# Reading an interface swap by swap: a nanobody against RsfS

The target is the ribosomal silencing factor RsfS from bacteria, a protein that binds the large ribosomal subunit and hinders its joining with the small one. The binder is a nanobody. Every structure and every binding effect described here is computed, not measured.

Target sequence: MVRPKTIAKFMLEKKATNIKIFDVRKITSITDFFIVCDASSEPQIKAILNHVSRSLKKKGMRPVNIEGQDRNDWVLIDYFDFIIHIFSEDKRAFYDIDRLWADAKITHIEDQDEK

Starting nanobody sequence: QVQLVESGGGLVQAGDSLRLSCAASGRTFSEYSMAWFRQAPGKEREFVAAITSNGRIAYYADSVRGRFTISKDNAKNTVNLRMNSLKSEDTAIYYCAAILAEDFGDFDPNDGYYYWGQGTQVTVSS

In silico complex, binder last:
């Protein structure tokens, strides 16, 4: 079983920023967790998407659905028990997912090497 | 096996800063991920912050993000929690915890093989 923190680690490996884990098990039945990050460019969105999906495939996991692959501002990867969101930085605030799920338990992930 | 001793707790006013320290004994400190949990009276122990065994990734509860900083010094066998802008809601017993990096799961104090310190009291008066 893959833990949300493992997905966040994969995101960090491709230099994703503003990484959050939303534990929504007590709020909705849609999924157990949202794992969300920002990317600074379209190539980085693709790099994060490819790295996360390939890493999870090596662990025997396939997505139920992938949305937004042909866009440069928001990609969603649905793995049933968790949903991964990759945003462009300039669109993160516009879609306001943090406000929508503000009642979730939120864990923030930071790369200590960025200093 | 690892033994943990917390220090640095005390009584402070809202807005103050404190630095908690956790001293670890044992030859294999560098193999442990480290965490701070806290428990207020009548509440369950809750996650505050964690840091991976090599010190490269930190995790923070939303309630403390931007105010608290975890750090790990493998040479000194210590983990620290710098707490800025303290609020009355931060009042709790703070526990240092260790878990082997391979066993580090999610941030549930009941889900894993944590080694625990005895705790240090932090009281924030308004």
């Amino acid at each position: 079983m893959v833990r949300p923190k493992t997905i966040a680690k994969f995101m960090l490996e491709k230099k994703a920023t503003n990484i959050k884990i939303f534990d929504v098990r007590k709020i909705t039945s849609i999924t157990d967790f949202f794992i969300v990050c920002d990317a600074s460019s379209e190539p980085q969105i693709k790099a994060i998407l490819n790295h996360v999906s390939r890493s999870l495939k090596k662990k025997g996991m396939r997505p139920v659905n992938i949305e937004g692959q042909d866009r440069n501002d928001w990609v969603l990867i649905d793995y049933f028990d968790f949903i991964i969101h990759i945003f462009s930085e300039d669109k993160r605030a516009f879609y306001d997912i943090d406000r929508l799920w503000a009642d979730a338990k939120i864990t923030h992930i930071e790369d200590q090497d960025e200093k | 096996q690892v033994q943990l001793v917390e220090s640095g707790g005390g009584l402070v006013q809202a807005g103050d800063s404190l630095r908690l320290s956790c001293a670890a004994s044992g030859r294999t400190f560098s193999e442990y991920s480290m965490a701070w949990f806290r428990q207020a009276p009548g509440k369950e122990r809750e996650f505050v912050a964690a840091i991976t065994s090599n010190g490269r990734i930190a995790y923070y509860a939303d309630s403390v993000r931007g105010r608290f900083t975890i750090s790990k010094d493998n040479a000194k066998n210590t983990v620290n929690l710098r707490m800025n802008s303290l609020k009355s809601e931060d009042t709790a017993i703070y526990y240092c915890a260790a878990i082997l990096a391979e066993d580090f799961g999610d941030f549930d104090p009941n889900d894993g093989y944590y080694y625990w310190g005895q705790g240090t009291q932090v009281t924030v008066s308004s």

Numbering simply runs along each chain as shown, not by an antibody scheme.

The starting design sits on the target in two halves. In the first, CDR2 and the framework just after it run along the target's stretch from Ile106 to Asp113. Binder residues Arg56, Ala58, Tyr60 and Asp62 form backbone-to-backbone hydrogen bonds with the target's Gln112, Glu110, His108 and Ile106, while Ile57 and Tyr59 cover its helix around Lys5, Lys9 and Leu12. In the second, CDR3 reaches a positively charged area: Phe104 and Phe107 lie against the target's Lys5, and Asp111 forms a salt bridge with its Arg3.

## Arg56Lys

Arg56, in CDR2, shares backbone hydrogen bonds with the target's Gln112, and its side chain packs against Asp113 and forms a salt bridge with it. The swap keeps the positive charge on a slimmer side chain.

Arg56Lys, compared with the working design, is predicted to preserve affinity for the target, so Arg56 stays. Lys56 keeps the backbone bonds but loses both contacts with Asp113. Those side-chain contacts probably contribute little.

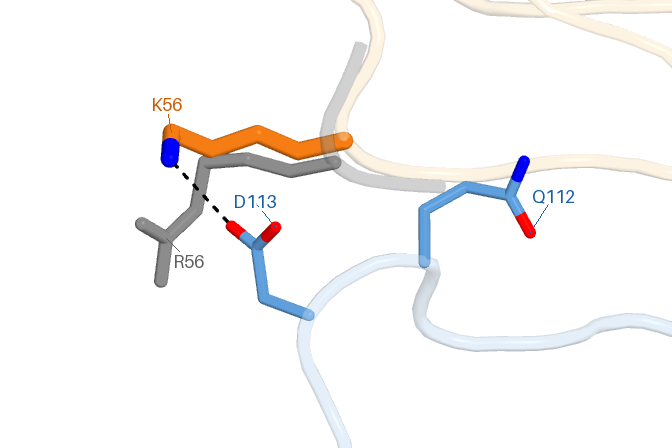
Close-up of Arg56Lys beside the target's Gln112 and Asp113, with the old side chain gray, the new one orange and target residues blue. Here and below, any dashes link polar atoms that lie close in one sampled model; a bond that most other predictions lack is treated as absent in the text.

## Phe104Ser

Phe104, in CDR3, packs on the target's Lys5 and forms a hydrogen bond to it through its own backbone. The swap replaces a large aromatic ring with a small polar group.

Phe104Ser is predicted to render the binder more potent at binding the target, and it joins the working design. The Ser104 side chain now hydrogen-bonds to Lys5, and its backbone bonds to the target's Arg3. A likely reason is that a small polar group suits these charged residues better than a greasy ring.

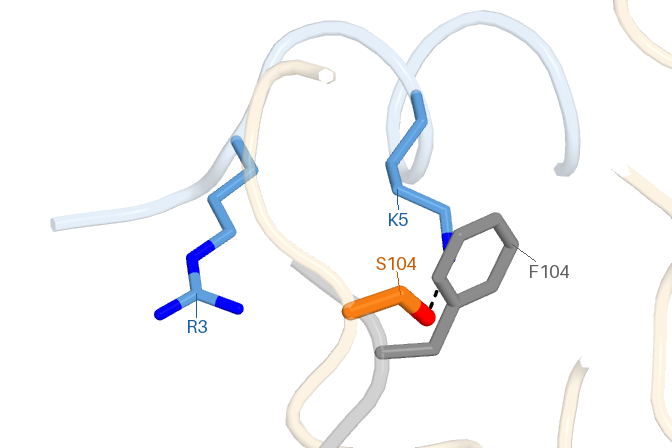
Close-up of Phe104Ser with the target's Arg3 and Lys5.

## Phe107Met

Phe107, further along CDR3, packs on the target's Lys5 and Thr107. Methionine is also hydrophobic, but flexible and not aromatic.

Per the model, Phe107Met probably lowers affinity for the target, so Phe107 remains. The contacts do not explain this: Met107 still touches Lys5 and Thr107 and adds Ile21, while binder residue Tyr59 gains a hydrogen bond to the backbone of Lys5.

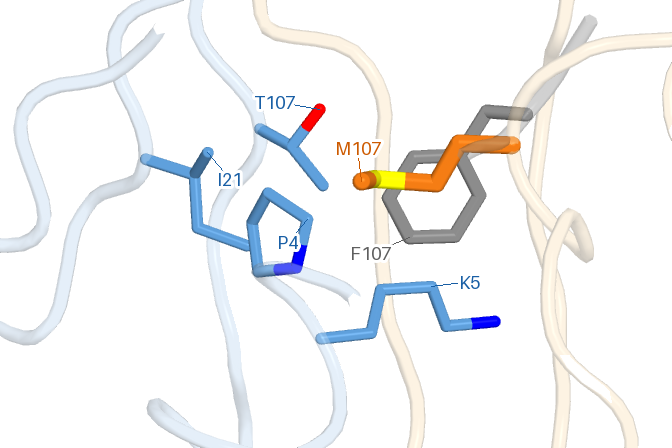
Close-up of Phe107Met with the target's Pro4, Lys5, Ile21 and Thr107.

## Arg56Lys, with Ser104 in place

The first swap returns on the updated working design. Here Arg56 has its backbone bonds with the target's Gln112 and its salt bridge with Asp113, but no longer packs on Asp113.

Arg56Lys, compared with the working design, is again predicted to leave affinity for the target unchanged, and it is not carried forward. Lys56 keeps every one of those contacts, as expected when one positive side chain replaces another.

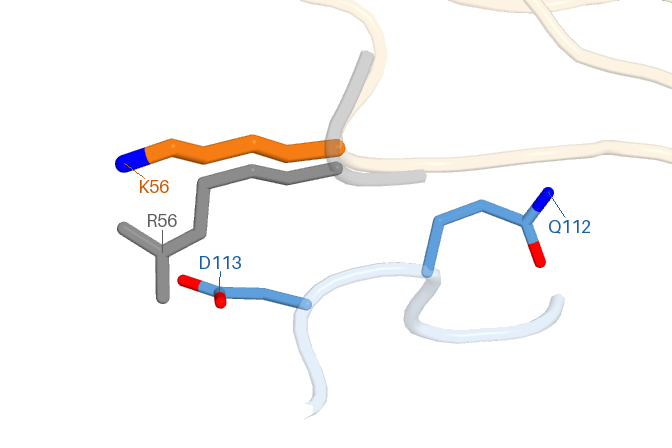
Close-up of Arg56Lys, now alongside Ser104, with the target's Gln112 and Asp113.

## Gly105Arg

Gly105 sits in CDR3 next to Ser104 and only grazes the target's Arg3 and Lys5. The swap adds a long, positively charged side chain.

Gly105Arg is predicted to render the binder less potent at binding the target, and glycine is kept. Arg105 packs on the target's Met1 but lies close to its Arg25. Repulsion between like charges is the probable cost.

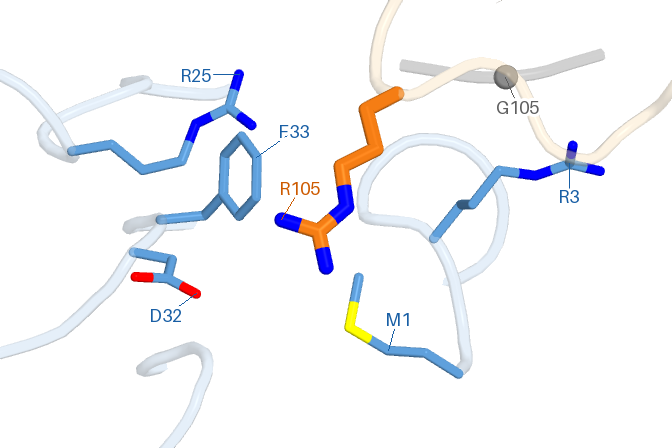
Close-up of Gly105Arg with the target's Met1, Arg3, Arg25, Asp32 and Phe33.

## Ser104Ile

Ser104 bonds to the target's Arg3 through its backbone and to Lys5 through its side chain. Isoleucine brings bulk and no polar group.

Per the model, Ser104Ile probably lowers affinity for the target by a wide margin, so Ser104 stays. Ile104 still packs on Lys5, but both hydrogen bonds are gone. A purely hydrophobic side chain seems a poor partner for this charged surface.

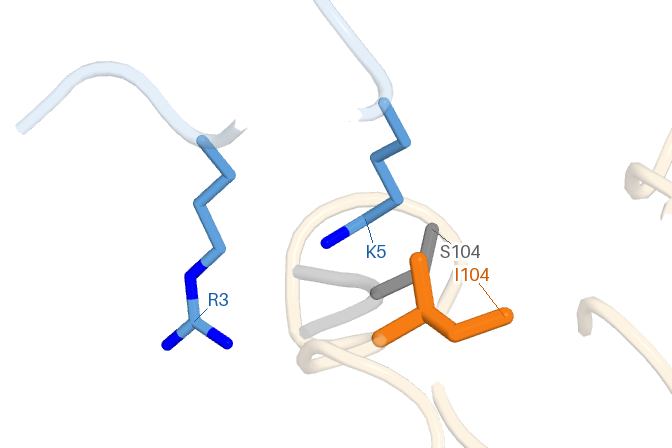
Close-up of Ser104Ile with the target's Arg3 and Lys5.

## Gly55Leu/Ser104Thr

Two swaps come together. Gly55, in CDR2, lies at the margin of the interface near the target's Gln112, and Ser104 has the hydrogen bonds just described. Leucine adds hydrophobic bulk; threonine keeps the hydroxyl and adds a methyl group.

Gly55Leu/Ser104Thr, compared with the working design, is predicted to reduce affinity for the target, and neither swap is kept. Leu55 gains almost nothing, Thr104 packs on Lys5 without the hydrogen bonds, and binder residue Arg56 loses its salt bridge with Asp113. The lost polar contacts may matter, but the pair cannot be separated.

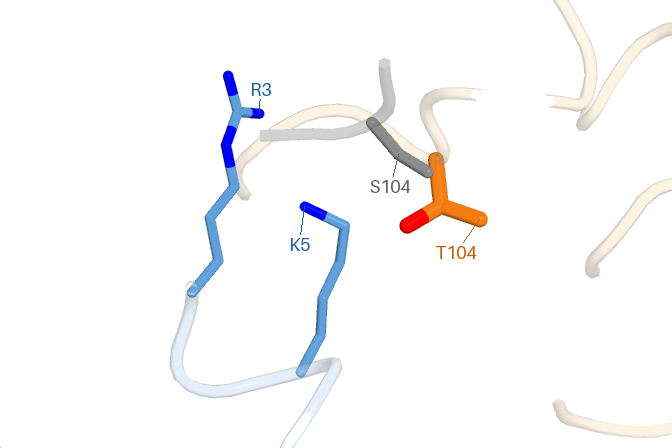
Close-up of Ser104Thr from the double variant, with the target's Arg3 and Lys5.

## Ala58Val/Asp106Gly

Ala58, in CDR2, shares backbone hydrogen bonds with the target's Glu110 and packs on Gln112. Asp106, in CDR3, forms a salt bridge with the target's Arg25. One swap enlarges a small hydrophobic residue; the other removes a charged side chain.

Ala58Val/Asp106Gly is predicted to render the binder more potent at binding the target, and both swaps enter the working design. Val58 keeps its backbone bonds and now packs on Glu110 as well as Gln112. Gly106 gives up the salt bridge, while Phe107 reaches Ile21 and Asp111 pairs with Arg3. Fuller packing by valine may help, though the variant does not show which swap matters.

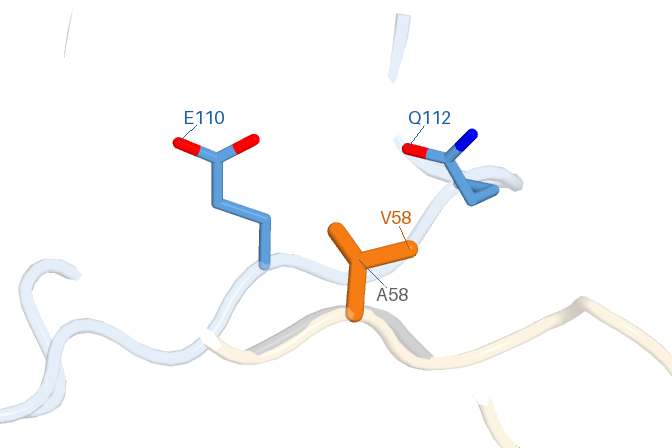
Close-up of Ala58Val with the target's Glu110 and Gln112.

## Gly105Lys

Gly105 now forms a hydrogen bond to the target's Lys5 through its backbone. The swap again places a positive charge here.

Per the model, Gly105Lys probably lowers affinity for the target, and by a large amount, so Gly105 stays. Lys105 packs on Arg3, the backbone bond to Lys5 disappears, and so does the salt bridge between binder Asp111 and Arg3. As with arginine, crowding positive charges together is the likely problem.

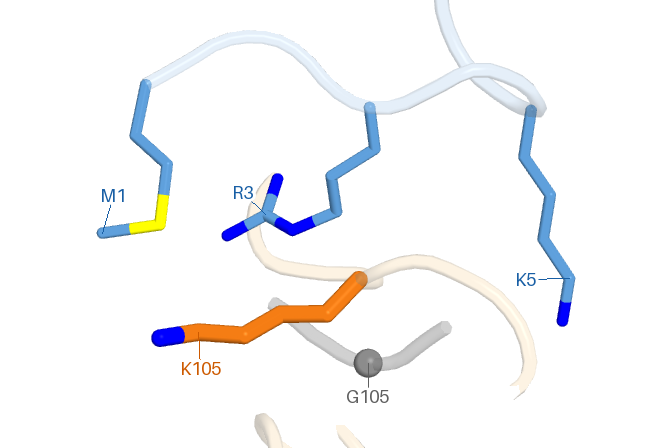
Close-up of Gly105Lys with the target's Met1, Arg3 and Lys5.

## Val58Ala/Asp103Tyr

Val58 has its backbone bonds with the target's Glu110 and packs on Glu110 and Gln112. Asp103, at the near end of the CDR3 contact, bonds to the target's Arg3 through its backbone. One swap trims a side chain; the other trades a small acid for a large aromatic.

Val58Ala/Asp103Tyr, compared with the working design, is predicted to reduce affinity for the target severely, and neither swap is kept. The model no longer places the binder reliably, so there are no new contacts to read and no way to divide the blame.

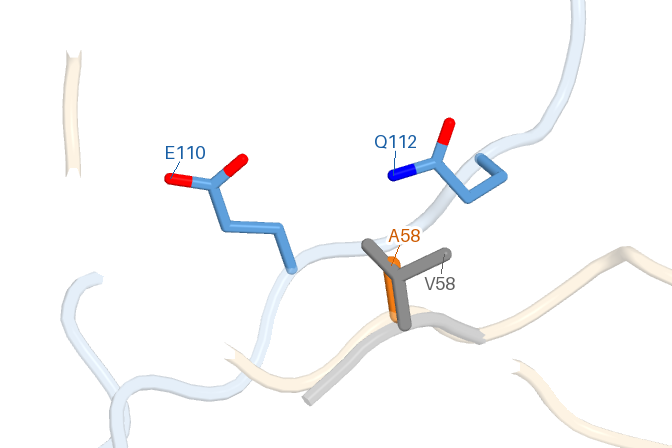
Close-up of Val58Ala from the double variant, with the target's Glu110 and Gln112.

## Asp103Tyr

Here the second of those swaps stands alone, with Val58 intact. Asp103 again offers its backbone bond to the target's Arg3.

Asp103Tyr is predicted to render the binder far less potent at binding the target, and Asp103 stays. Once more no trustworthy placement emerges, so this swap is enough by itself to cause the collapse; what Val58Ala adds remains unknown. Losing a negative charge near Arg3 is one plausible reason.

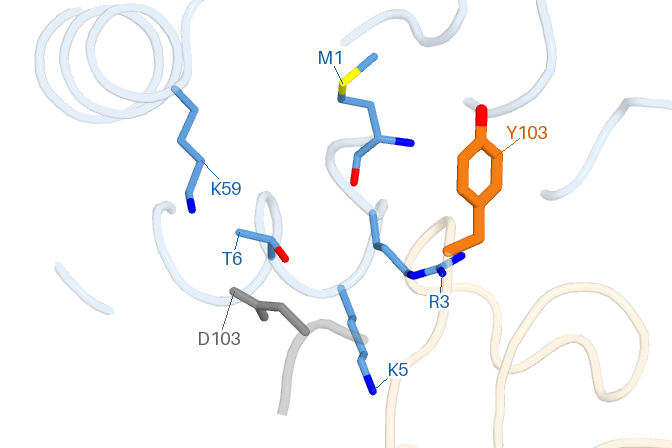
Close-up of Asp103Tyr, laid onto the earlier design's pose, with the target's Met1, Arg3, Lys5, Thr6 and Lys59.

## Phe107Met, with Val58 and Gly106 in place

This swap returns in new surroundings. Phe107 now packs on the target's Lys5, Ile21 and Thr107.

Per the model, Phe107Met probably boosts affinity for the target this time, and Met107 joins the working design. It keeps Lys5 and Thr107 but leaves Ile21. Nearby, binder Phe47 packs on Thr107, Ile57 reaches Ile109, and Tyr59 hydrogen-bonds to the backbone of Lys5, while Ser104 loses its bond to Arg3. The added hydrophobic contacts around it may explain the gain, which evidently depends on context.

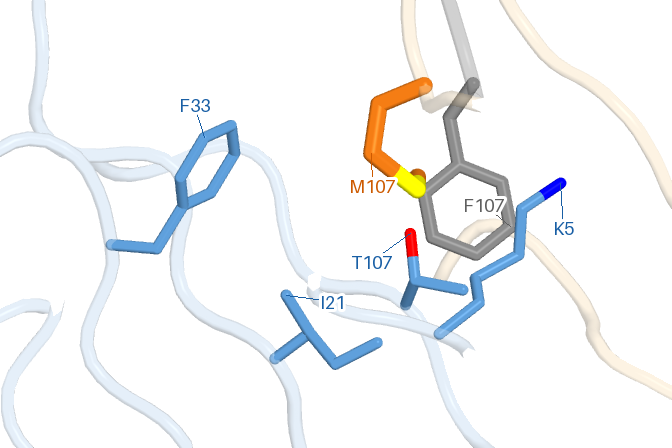
Close-up of Phe107Met, now alongside Val58 and Gly106, with the target's Lys5, Ile21, Phe33 and Thr107.

## Arg56Lys, with Met107 in place

Arg56 still shares backbone bonds with the target's Gln112 and a salt bridge with Asp113.

Arg56Lys, compared with the working design, is predicted to preserve affinity for the target, and arginine is retained. Lys56 keeps the backbone bonds and loses the salt bridge. The backbone pairing probably matters more here than the side chain's reach to Asp113.

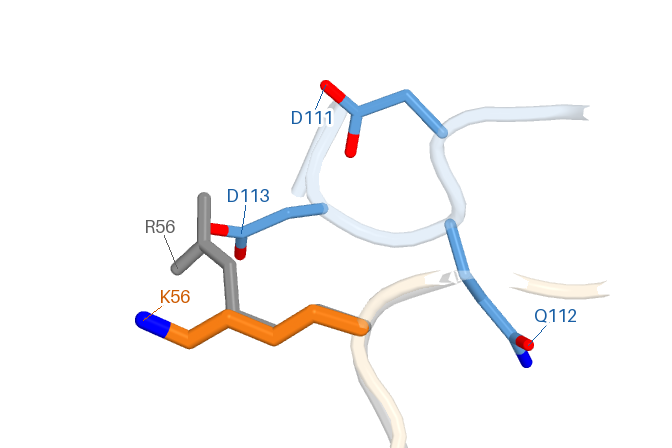
Close-up of Arg56Lys, now alongside Met107, with the target's Asp111, Gln112 and Asp113.

## Tyr59Gln

Tyr59, in CDR2, packs on the target's Lys5 and Ile109, and its side chain hydrogen-bonds to the backbone of Lys5. Glutamine is polar but has no ring.

Tyr59Gln is predicted to render the binder far less potent at binding the target, so Tyr59 stays. The model finds no dependable placement. Loss of the aromatic surface over Lys5 and Ile109 is the likely cause.

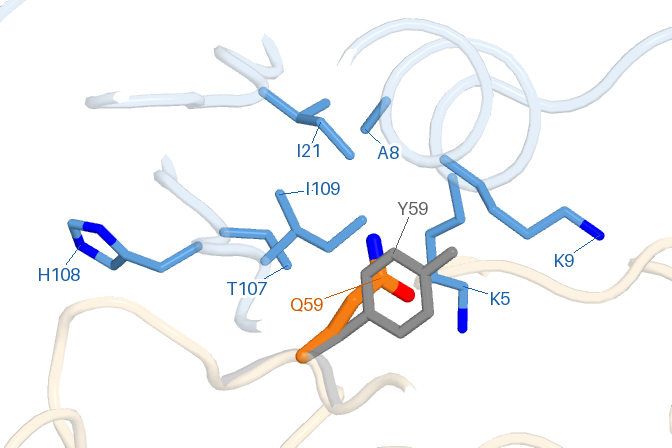
Close-up of Tyr59Gln, laid onto the earlier design's pose, with the target's Lys5, Ala8, Lys9, Ile21, Thr107, His108 and Ile109.

## Ser104Phe/Asp111Ser

Ser104 bonds to the target's Lys5 through its backbone. Asp111, late in CDR3, packs on the target's Arg3 and forms a salt bridge with it. The swaps restore a bulky ring at one position and remove a negative charge at the other.

Per the model, Ser104Phe/Asp111Ser probably lowers affinity for the target drastically, and neither swap is carried forward. The predicted placement falls apart. Losing the charge opposite Arg3 may contribute, but the two effects cannot be told apart.

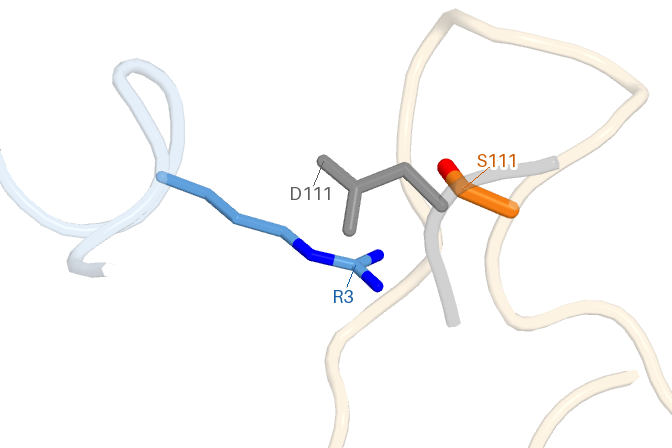
Close-up of Asp111Ser from the double variant, with the target's Arg3.

## The best design, and what this target wants

The best design is the working design with Ser104, Val58, Gly106 and Met107, predicted to bind far more strongly than the starting one.

Final nanobody sequence: QVQLVESGGGLVQAGDSLRLSCAASGRTFSEYSMAWFRQAPGKEREFVAAITSNGRIVYYADSVRGRFTISKDNAKNTVNLRMNSLKSEDTAIYYCAAILAEDSGGMDPNDGYYYWGQGTQVTVSS

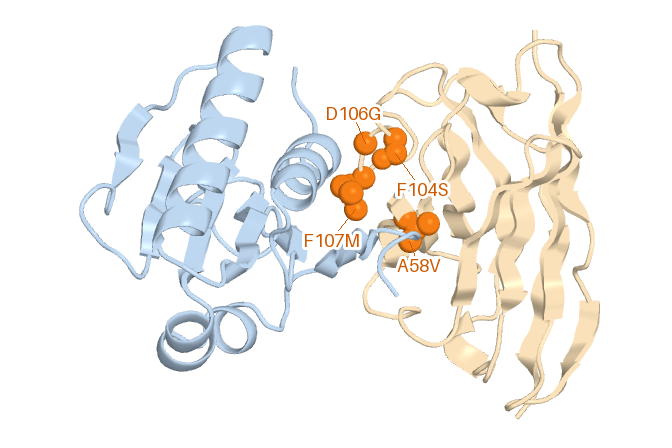
The whole final complex, with the target pale blue, the binder pale orange and the side chains that differ from the start shown as orange spheres.

The predictions favor a binder that keeps its backbone pairing along the target's Ile106 to Gln112, through positions 56, 58, 60 and 62. At position 56, arginine and lysine serve equally well in every setting tried. Position 58 appears to suit a compact hydrophobic residue, with valine perhaps better than alanine, though it was never tested alone. Position 59 calls for tyrosine, whose ring covers the target's Lys5 and Ile109.

In CDR3, the target's Arg3, Lys5 and Arg25 set the terms. Position 104 favors small, polar serine; isoleucine is clearly disfavored, and threonine is doubtful because it was tried only alongside another change. Position 105 should stay glycine, since both positively charged replacements are predicted to hurt. Position 103 favors aspartate over tyrosine. Aspartate at 111 is a sensible partner for Arg3, but its importance was never isolated. Negative charge is not needed everywhere, however: glycine at 106 is tolerated in an improved pair. Position 107 accepts phenylalanine or methionine, and the better choice depends on its neighbors.

The things to avoid, then, are added positive charge at position 105, hydrophobic bulk at 104, and loss of the aromatic ring at 59. A swap that fails in one setting may also deserve another look after the surrounding residues change.